The target is a bacterial methyltransferase of the UbiE/COQ5 family, or possibly one domain of it. Its binding site is a largely hydrophobic surface of helices and an adjoining loop.

Target sequence: MLYRRIIFPRLLDLALSGEGMERYRRQLLAHVQGSVLEIGFGTGLNLSCYPEHIRKITGVDPNPGMGSLARRRIASSPIAVDWQVADAQKLPFPSQSFDSVVSTWTLCSIPNVAKALREIRRVLRAGGKLFFLEHGLSEDPQVQRWQNCLNPIQKVIADGCNLNRDMARLIQGAGFRFEQLERFYMPDQPRFIGYTYQGMALPAAEGNFQF

Starting three-helix minibinder: MLTEEEKELYEELAEALEGNPEGAPAGSYLRSVISYLMTNDPEVRKRLRKAARAVIKKARELQ

This is the structural model for those sequences.
């Protein structure tokens, strides 16, 4: 448990920080509105990237080892953060509690991602949106083969992160429709890890979602 | 911290990846991450060895 609770939170913080990554976080979060839930809060790297009108967010992460770095960022942020240890596969919130749910490099690591997406859909209010920025399966078959090849090591070193999830298919299959979806290779990263799904999705009309 | 068997395994992994343009960046990435991970967690080390052997086999099939 030393790696997961102590080492990995610090490695993750180093790997996902920096101005290049902050630009994508700010672009995504610029459209966040109302009551906000951030799943996979991690070490709180998104806190400095929310627009000024966001004054309070709810943050969850299943790893209690994220808490020490997260607490430092929360204490220095003007945003009031209600942080707790929780599993996104069973969110401890009532239905229709949030206007926005934010997920950055989190859905790639949830074991039963379909279940987590159903929970996200459940806690979103009518007209609420899921904001996502995630690793995922490339459209290039050559890159896909390497993503599949390397996935076993990635899952070990990155605490369950998958390189090879078709995020668009997973999100849509959970009863979402896309308002915005972009797929691209993150600059200055190897192609197998840098393929990225970014966008905004809303719950589809009742009776339209399929699992 | 790494045993001699582990050093040989991870060198074999790097070599298996370096023969392909898509694999070579993975080799560099993994050398950086593995070198940084100075862990005594036996379960993580066991899982990493198992994953490395699986990747070596698959990477050679992709060559």
């Amino acid at each position: 448990m030393l790696y997961r609770r102590i080492i990995f939170p610090r490695l993750l913080d180093l790997a996902l920080s920096g101005e290049g990554m902050e630009r994508y976080r700010r672009q995504l979060l610029a459209h966040v509105q109302g009551s906000v839930l951030e799943i996979g809060f991690g070490t709180g790297l998104n806190l400095s990237c929310y627009p000024e009108h966001i004054r309070k967010i709810t943050g969850v992460d299943p790893n209690p080892g994220m808490g020490s770095l997260a607490r430092r960022r929360i204490a220095s942020s003007p945003i009031a953060v209600d942080w707790q240890v929780a599993d996104a596969q069973k969110l401890p919130f009532p239905s229709q509690s949030f206007d926005s749910v934010v997920s950055t490099w989190t859905l790639c690591s949830i074991p039963n991602v379909a279940k987590a997406l159903r929970e996200i859909r459940r806690v979103l209010r009518a007209g609420g949106k899921l904001f996502f920025l995630e690793h995922g399966l490339s459209e290039d078959p050559q890159v896909q083969r390497w993503q599949n090849c390397l996935n076993p090591i990635q899952k070990v070193i990155a605490d369950g992160c998958n390189l090879n999830r078709d995020m668009a298919r997973l999100i849509q299959g959970a009863g979402f429709r896309f308002e915005q979806l972009e797929r691209f290779y993150m600059p200055d990263q190897p192609r197998f890890i840098g393929y990225t799904y970014q966008g905004m999705a809303l719950p589809a009309a009742e009776g339209n979602f399929q699992f | 911290m790494l045993t001699e068997e582990e050093k040989e395994l991870y060198e074999e992994l790097a070599e298996a990846l370096e023969g392909n343009p898509e694999g070579a960046p993975a080799g560099s990435y993994l050398r950086s991450v593995i070198s940084y991970l100075m862990t005594n967690d036996p379960e993580v080390r066991k899982r990493l060895r198992k994953a490395a052997r699986a990747v070596i086999k698959k990477a050679r099939e992709l060559q």

All structures and binding effects described here, however plausible, are computed rather than measured. Each mutant is compared with the parent sequence, the best design so far. Residues numbered above 63 belong to the target, and the others to the binder unless marked otherwise.

## Mutant 1

The mutations are p.Leu17Gln + p.Glu22Arg + p.Val33Glu. Leu17 (helix 1) rests on Trp146, Glu22 (first loop) on Gln142 and Trp146, and Val33 (helix 2) on Ile157. Predicted affinity is much lower. No reliable binding mode emerges, possibly because polar groups replace two hydrophobic contact residues.

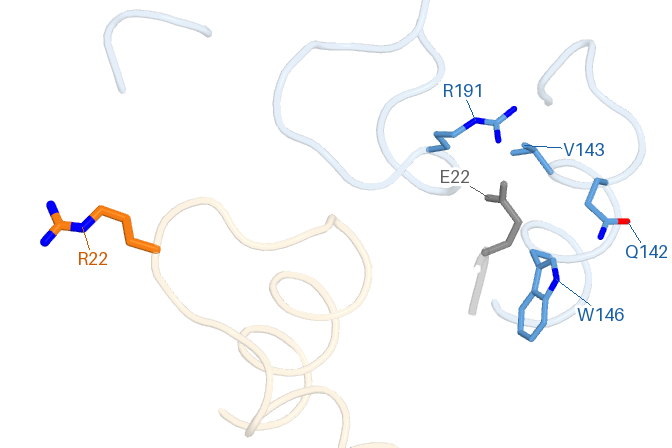
p.Glu22Arg, overlaid on the earlier pose near Gln142, Trp146 and Arg191, with the old side chain gray, the new orange and target residues blue. Dashes in these pictures mark polar contacts in a single prediction; the discussion ignores those that don't recur across predictions.

## Mutant 2

p.Ala26Val alters a helix 2 residue lying against Leu150 and Phe192. Predicted affinity is higher, and this becomes the parent sequence. Valine keeps these partners and adds Pro190 and Ile193, probably filling the hydrophobic space better. The binder shifts, bringing Glu22 onto Pro190 but breaking the hydrogen bond from Tyr29 to Gln154.

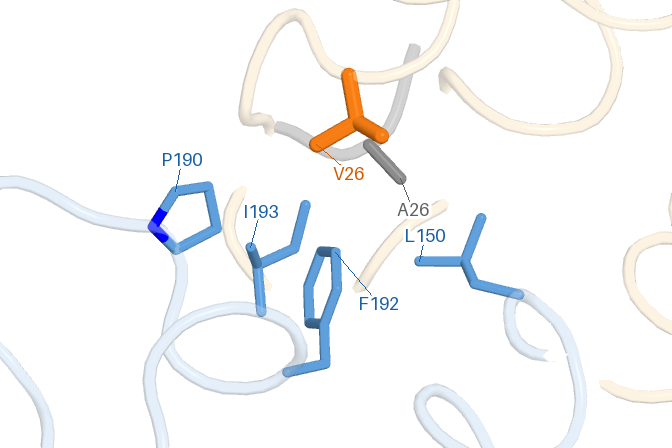
p.Ala26Val with Leu150, Pro190, Phe192 and Ile193.

## Mutant 3

In p.Asn20Ser + p.Pro21Gly + p.Leu62Met, Asn20 (helix 1) starts against Trp146 and Phe192, Pro21 (loop) against Trp146, and Leu62 (helix 3) against Arg145, Trp146 and Cys149. The combination has higher predicted affinity and is carried forward. Ser20 and Met62 keep the same partners, Gly21 has none, and the binder repositions so that Pro25 meets Gln189 and Pro190. A more flexible loop may help, but no mutation is isolated.

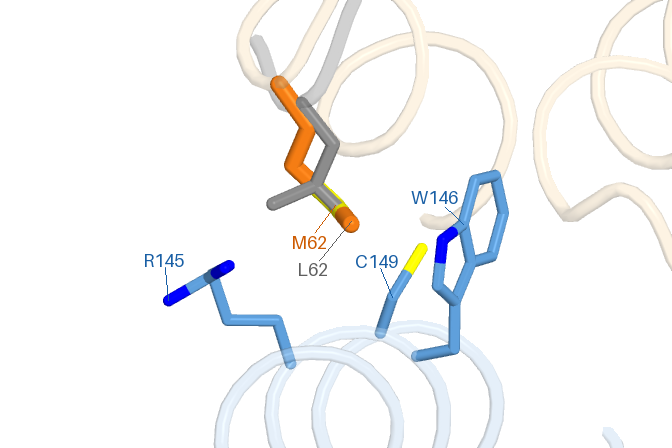
p.Leu62Met with Arg145, Trp146 and Cys149.

## Mutant 4

p.Glu22Leu replaces a glutamate that now lies along Pro190, Arg191 and Phe192, forming a salt bridge with Arg191 and a hydrogen bond to its backbone. Predicted affinity is far lower. Leucine can make neither bond and settles on Trp146, while Ser20 and Pro25 lose their hold on Phe192 and the target loop. Glu22 appears to anchor this end of the binder.

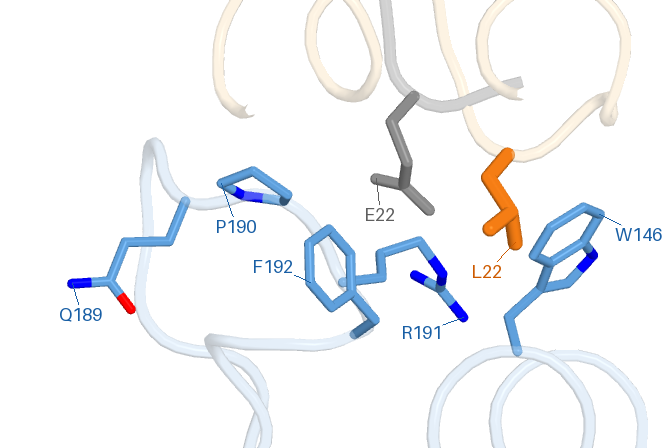
p.Glu22Leu with Trp146 and Gln189 through Phe192.

## Mutant 5

This mutant carries p.Leu13Ser + p.Gly19Ile + p.Tyr36Arg. In helix 1, Leu13 contacts Ile153 and Gly19 grazes Trp146; Tyr36 (helix 2) leans on Ile157 and hydrogen-bonds to its backbone. The result is much lower predicted affinity. Ser13 and Ile19 make no lasting contact, and Arg36 only brushes Ile157 and target Leu11. Lost hydrophobic packing may contribute, as may a shift that breaks Glu22's hydrogen bond.

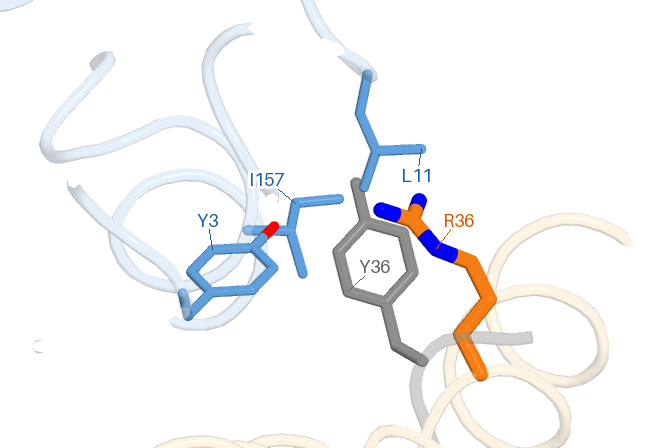
p.Tyr36Arg with target Tyr3, Leu11 and Ile157, the old binder overlaid on the new pose.

## Mutant 6

p.Gly19Arg + p.Glu22Tyr + p.Tyr36Ser changes the glycine near Trp146, the glutamate paired with Arg191 and the tyrosine bonded to Ile157. Affinity is predicted to be far lower. Arg19 finds no stable partner, Tyr22 lies on Gln142 and Trp146, and Ser36 touches Ile157 without the hydrogen bond. Losing polar anchors at both ends is a likely cause.

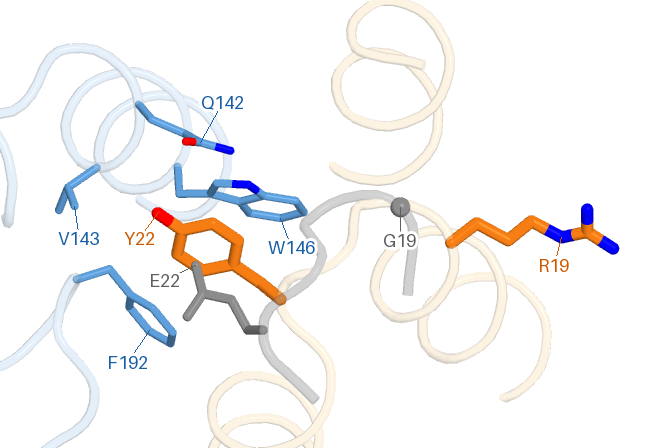
p.Glu22Tyr and p.Gly19Arg with Gln142, Trp146 and Phe192, the old binder overlaid on the new pose.

## Mutant 7

p.Gly19Ala adds a methyl group where glycine only skims Trp146. Predicted affinity is essentially unchanged, so the parent sequence stays. Ala19 does contact Trp146, but Tyr29 leaves Phe192, which may offset any gain.

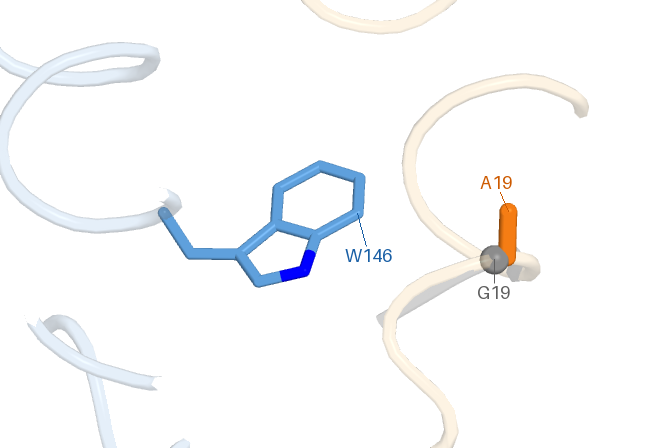
p.Gly19Ala beside Trp146.

## Mutant 8

The mutations are p.Ile34Val + p.Ser35Glu + p.Ala52Val. Ile34 and Ser35 (helix 2) have no persistent target contact, and Ala52 (helix 3) just reaches Ile153. With higher predicted affinity, this becomes the parent sequence. Val52 sits against Ile153 and Val26 regains Phe192, while positions 34 and 35 remain off the interface. Better filling at 52 is plausible, though not tested alone.

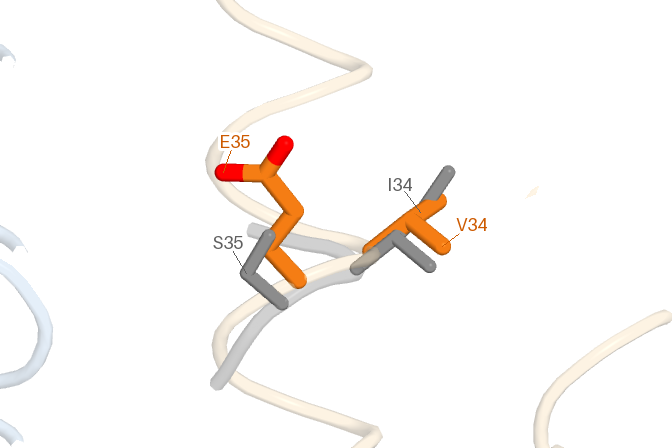
p.Ser35Glu and p.Ile34Val, with no target residue near enough to draw.

## Mutant 9

p.Glu22Leu + p.Leu37Val + p.Arg47Glu involves the partner of Arg191, a helix 2 leucine currently without steady target contact, and a helix 3 arginine resting on Val156. Predicted affinity is much lower. Val37 stays clear of the target and Glu47 keeps Val156, but Leu22 lies on Trp146 and Phe192 as the binder shifts. The missing bonds to Arg191 could suffice as an explanation.

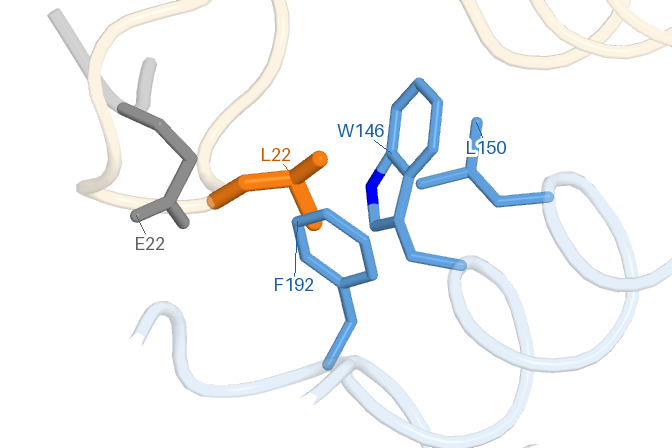
p.Glu22Leu with Trp146, Leu150 and Phe192, the old binder overlaid on the new pose.

## Mutant 10

In p.Glu8Arg + p.Gly27Ala + p.Leu37Val, none of the original residues, in helices 1 and 2, consistently touches the target. Predicted affinity is lower. Only Val37 gains partners, target Tyr3 and Ile7, while Tyr29 leaves Phe192 and Tyr36 loses its hydrogen bond. These indirect losses may outweigh the new packing.

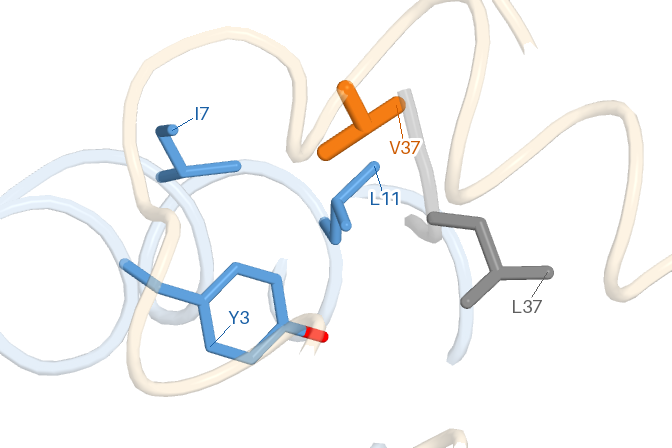
p.Leu37Val with target Tyr3, Ile7 and Leu11, the old binder overlaid on the new pose.

## Mutant 11

This mutant combines p.Val33Met + p.Val44Lys + p.Met62Leu. Val33 grazes Ile153, Val44 (helix 3) meets target Tyr3, and Met62 covers Arg145, Trp146 and Cys149. Its predicted affinity is far lower. Met33 engages Ile153 and Ile157, and Lys44 and Leu62 keep their partners. Tyr36 loses its hydrogen bond, but the contacts do not clearly explain so large a drop.

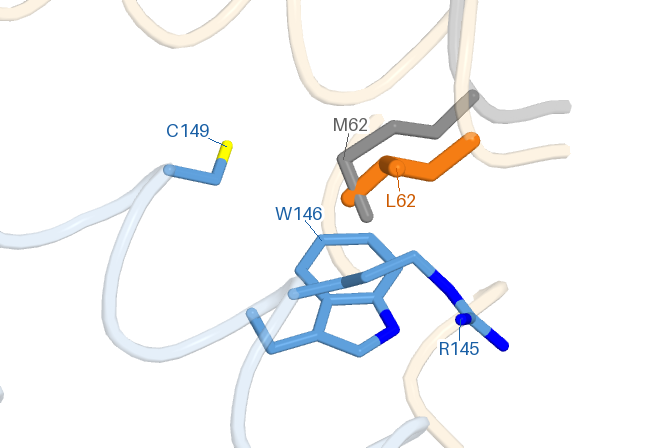
p.Met62Leu with Arg145, Trp146 and Cys149.

## Mutant 12

p.Glu22Leu + p.Leu37Val + p.Val44Lys replaces the glutamate bound to Arg191, the unengaged Leu37 and the valine on target Tyr3. Much lower affinity is predicted. In a shifted pose, Leu22 lies on Trp146, Val37 touches Ile157, and Lys44 forms a salt bridge with Asp159 and a hydrogen bond to the Ile157 backbone. These bonds apparently cannot compensate for those lost at Arg191.

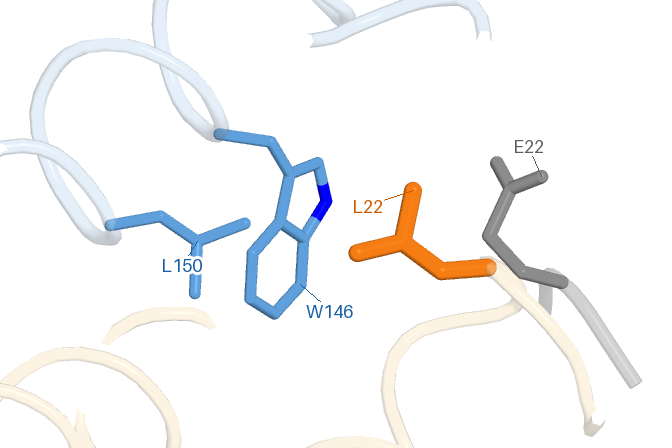
p.Glu22Leu with Trp146 and Leu150, the old binder overlaid on the new pose.

## Mutant 13

p.Glu22Leu is now made alone in the current parent sequence, where Glu22 bonds to the Arg191 side chain and backbone. Predicted affinity is again far lower. Leu22 contacts Trp146 and Phe192, Ser20 leaves Phe192, and Tyr36 loses its hydrogen bond. Hydrophobic packing seems a poor substitute for the carboxylate.

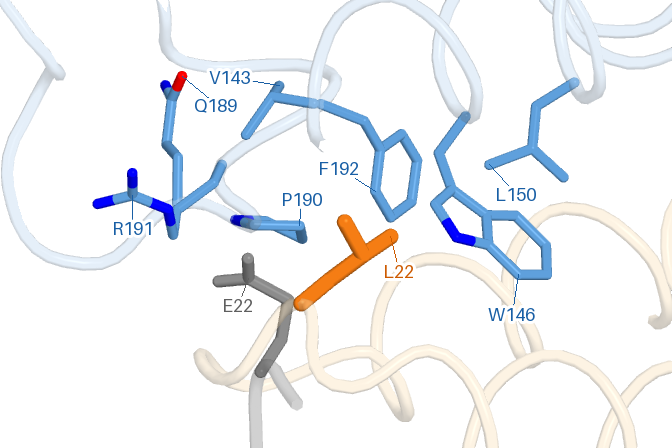
p.Glu22Leu with Trp146, Leu150 and Gln189 through Phe192.

## Mutant 14

In p.Leu17Tyr + p.Leu48Ile + p.Val52Leu, Leu17 starts against Trp146 and Leu150, Leu48 (helix 3) against Val156 and Ile157, and Val52 against Ile153. The mutant has much lower predicted affinity. It cannot be placed reliably on the target, perhaps because larger or differently branched side chains disturb a close fit.

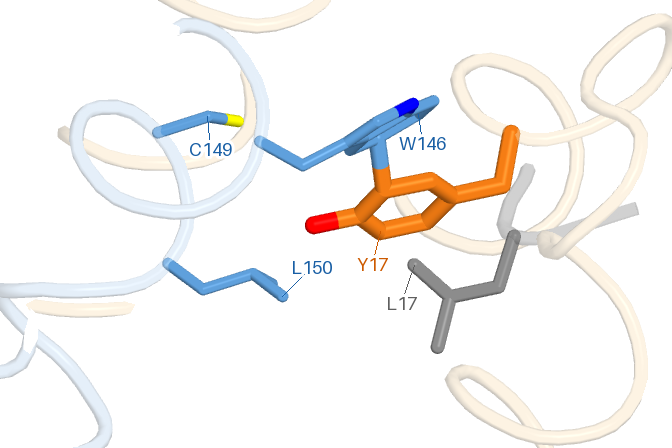
p.Leu17Tyr with Trp146, Cys149 and Leu150.

## Mutant 15

p.Ser20Asn + p.Val52Ala + p.Met62Leu restores three starting residues. Ser20 touches Trp146 and Phe192, Val52 touches Ile153, and Met62 touches Arg145, Trp146 and Cys149. Predicted affinity is far lower. Asn20 misses Phe192, Ala52 hardly reaches Ile153, and Leu62 keeps the same partners. This suggests that at least one of the three earlier mutations matters, without showing which.

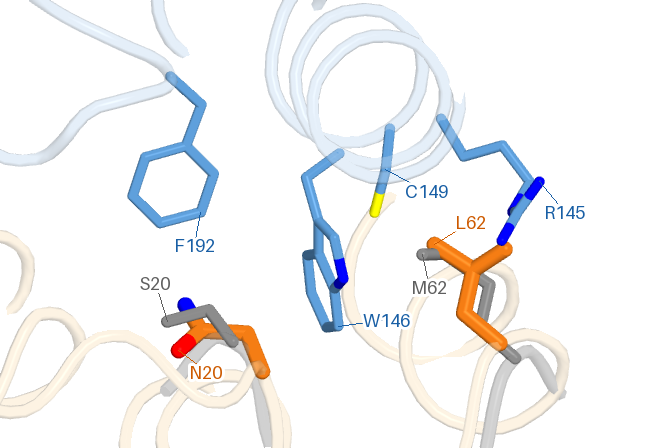
p.Met62Leu and p.Ser20Asn with Arg145, Trp146, Cys149 and Phe192.

## Mutant 16

The mutations are p.Leu13Tyr + p.Ala16Ile + p.Pro25His. Leu13 rests on Ile153, Ala16 (helix 1) brushes Trp146, and Pro25 (helix 2) meets Gln189 and Pro190. The prediction is for much lower affinity. The new residues keep these partners, but Leu17 moves from Trp146 to Phe192, which Ser20 leaves. Added bulk may displace neighboring side chains.

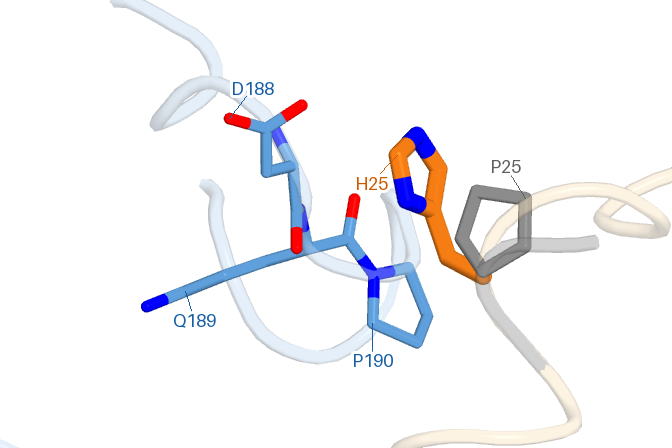
p.Pro25His with Asp188, Gln189 and Pro190.

## Final design and target preferences

Mutant 8 is the best design, with much higher predicted affinity than the start and a confidently modelled interface. It carries p.Asn20Ser + p.Pro21Gly + p.Ala26Val + p.Ile34Val + p.Ser35Glu + p.Ala52Val + p.Leu62Met.

Final sequence: MLTEEEKELYEELAEALEGSGEGAPVGSYLRSVVEYLMTNDPEVRKRLRKAVRAVIKKAREMQ

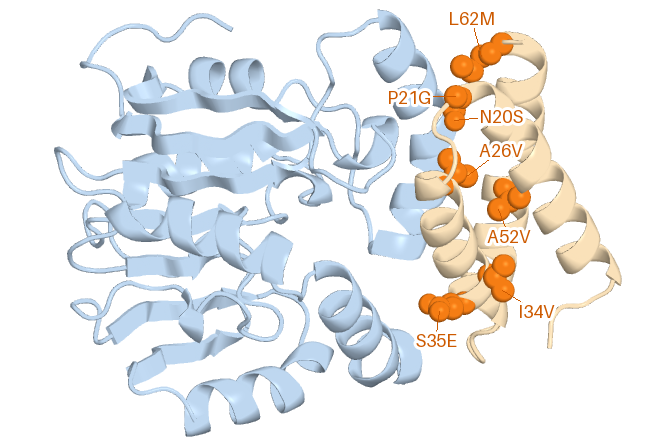
The final complex, with the target pale blue, the binder pale orange and side chains differing from the start as orange spheres.

The predictions favor a closely fitted hydrophobic face with a polar anchor at each end. Glutamate at 22, paired with Arg191, and valine at 26, against Phe192, have support from single mutations. Tyr36, which hydrogen-bonds to the Ile157 backbone, is supported less directly, as are Ser20 and Met62 near Trp146. Aliphatic side chains suit the center: Leu17 on Trp146 and Leu150, Leu13, Val52 and Val55 on Ile153, and Leu48 on Val156 and Ile157. Position 19 accepts glycine or alanine.

The predictions argue most clearly against replacing Glu22 with leucine. On the evidence of combined mutations, they also disfavor polar residues at 13, 17 and 33, aromatic bulk at 13 and 17, and new contacts gained at the expense of either anchor.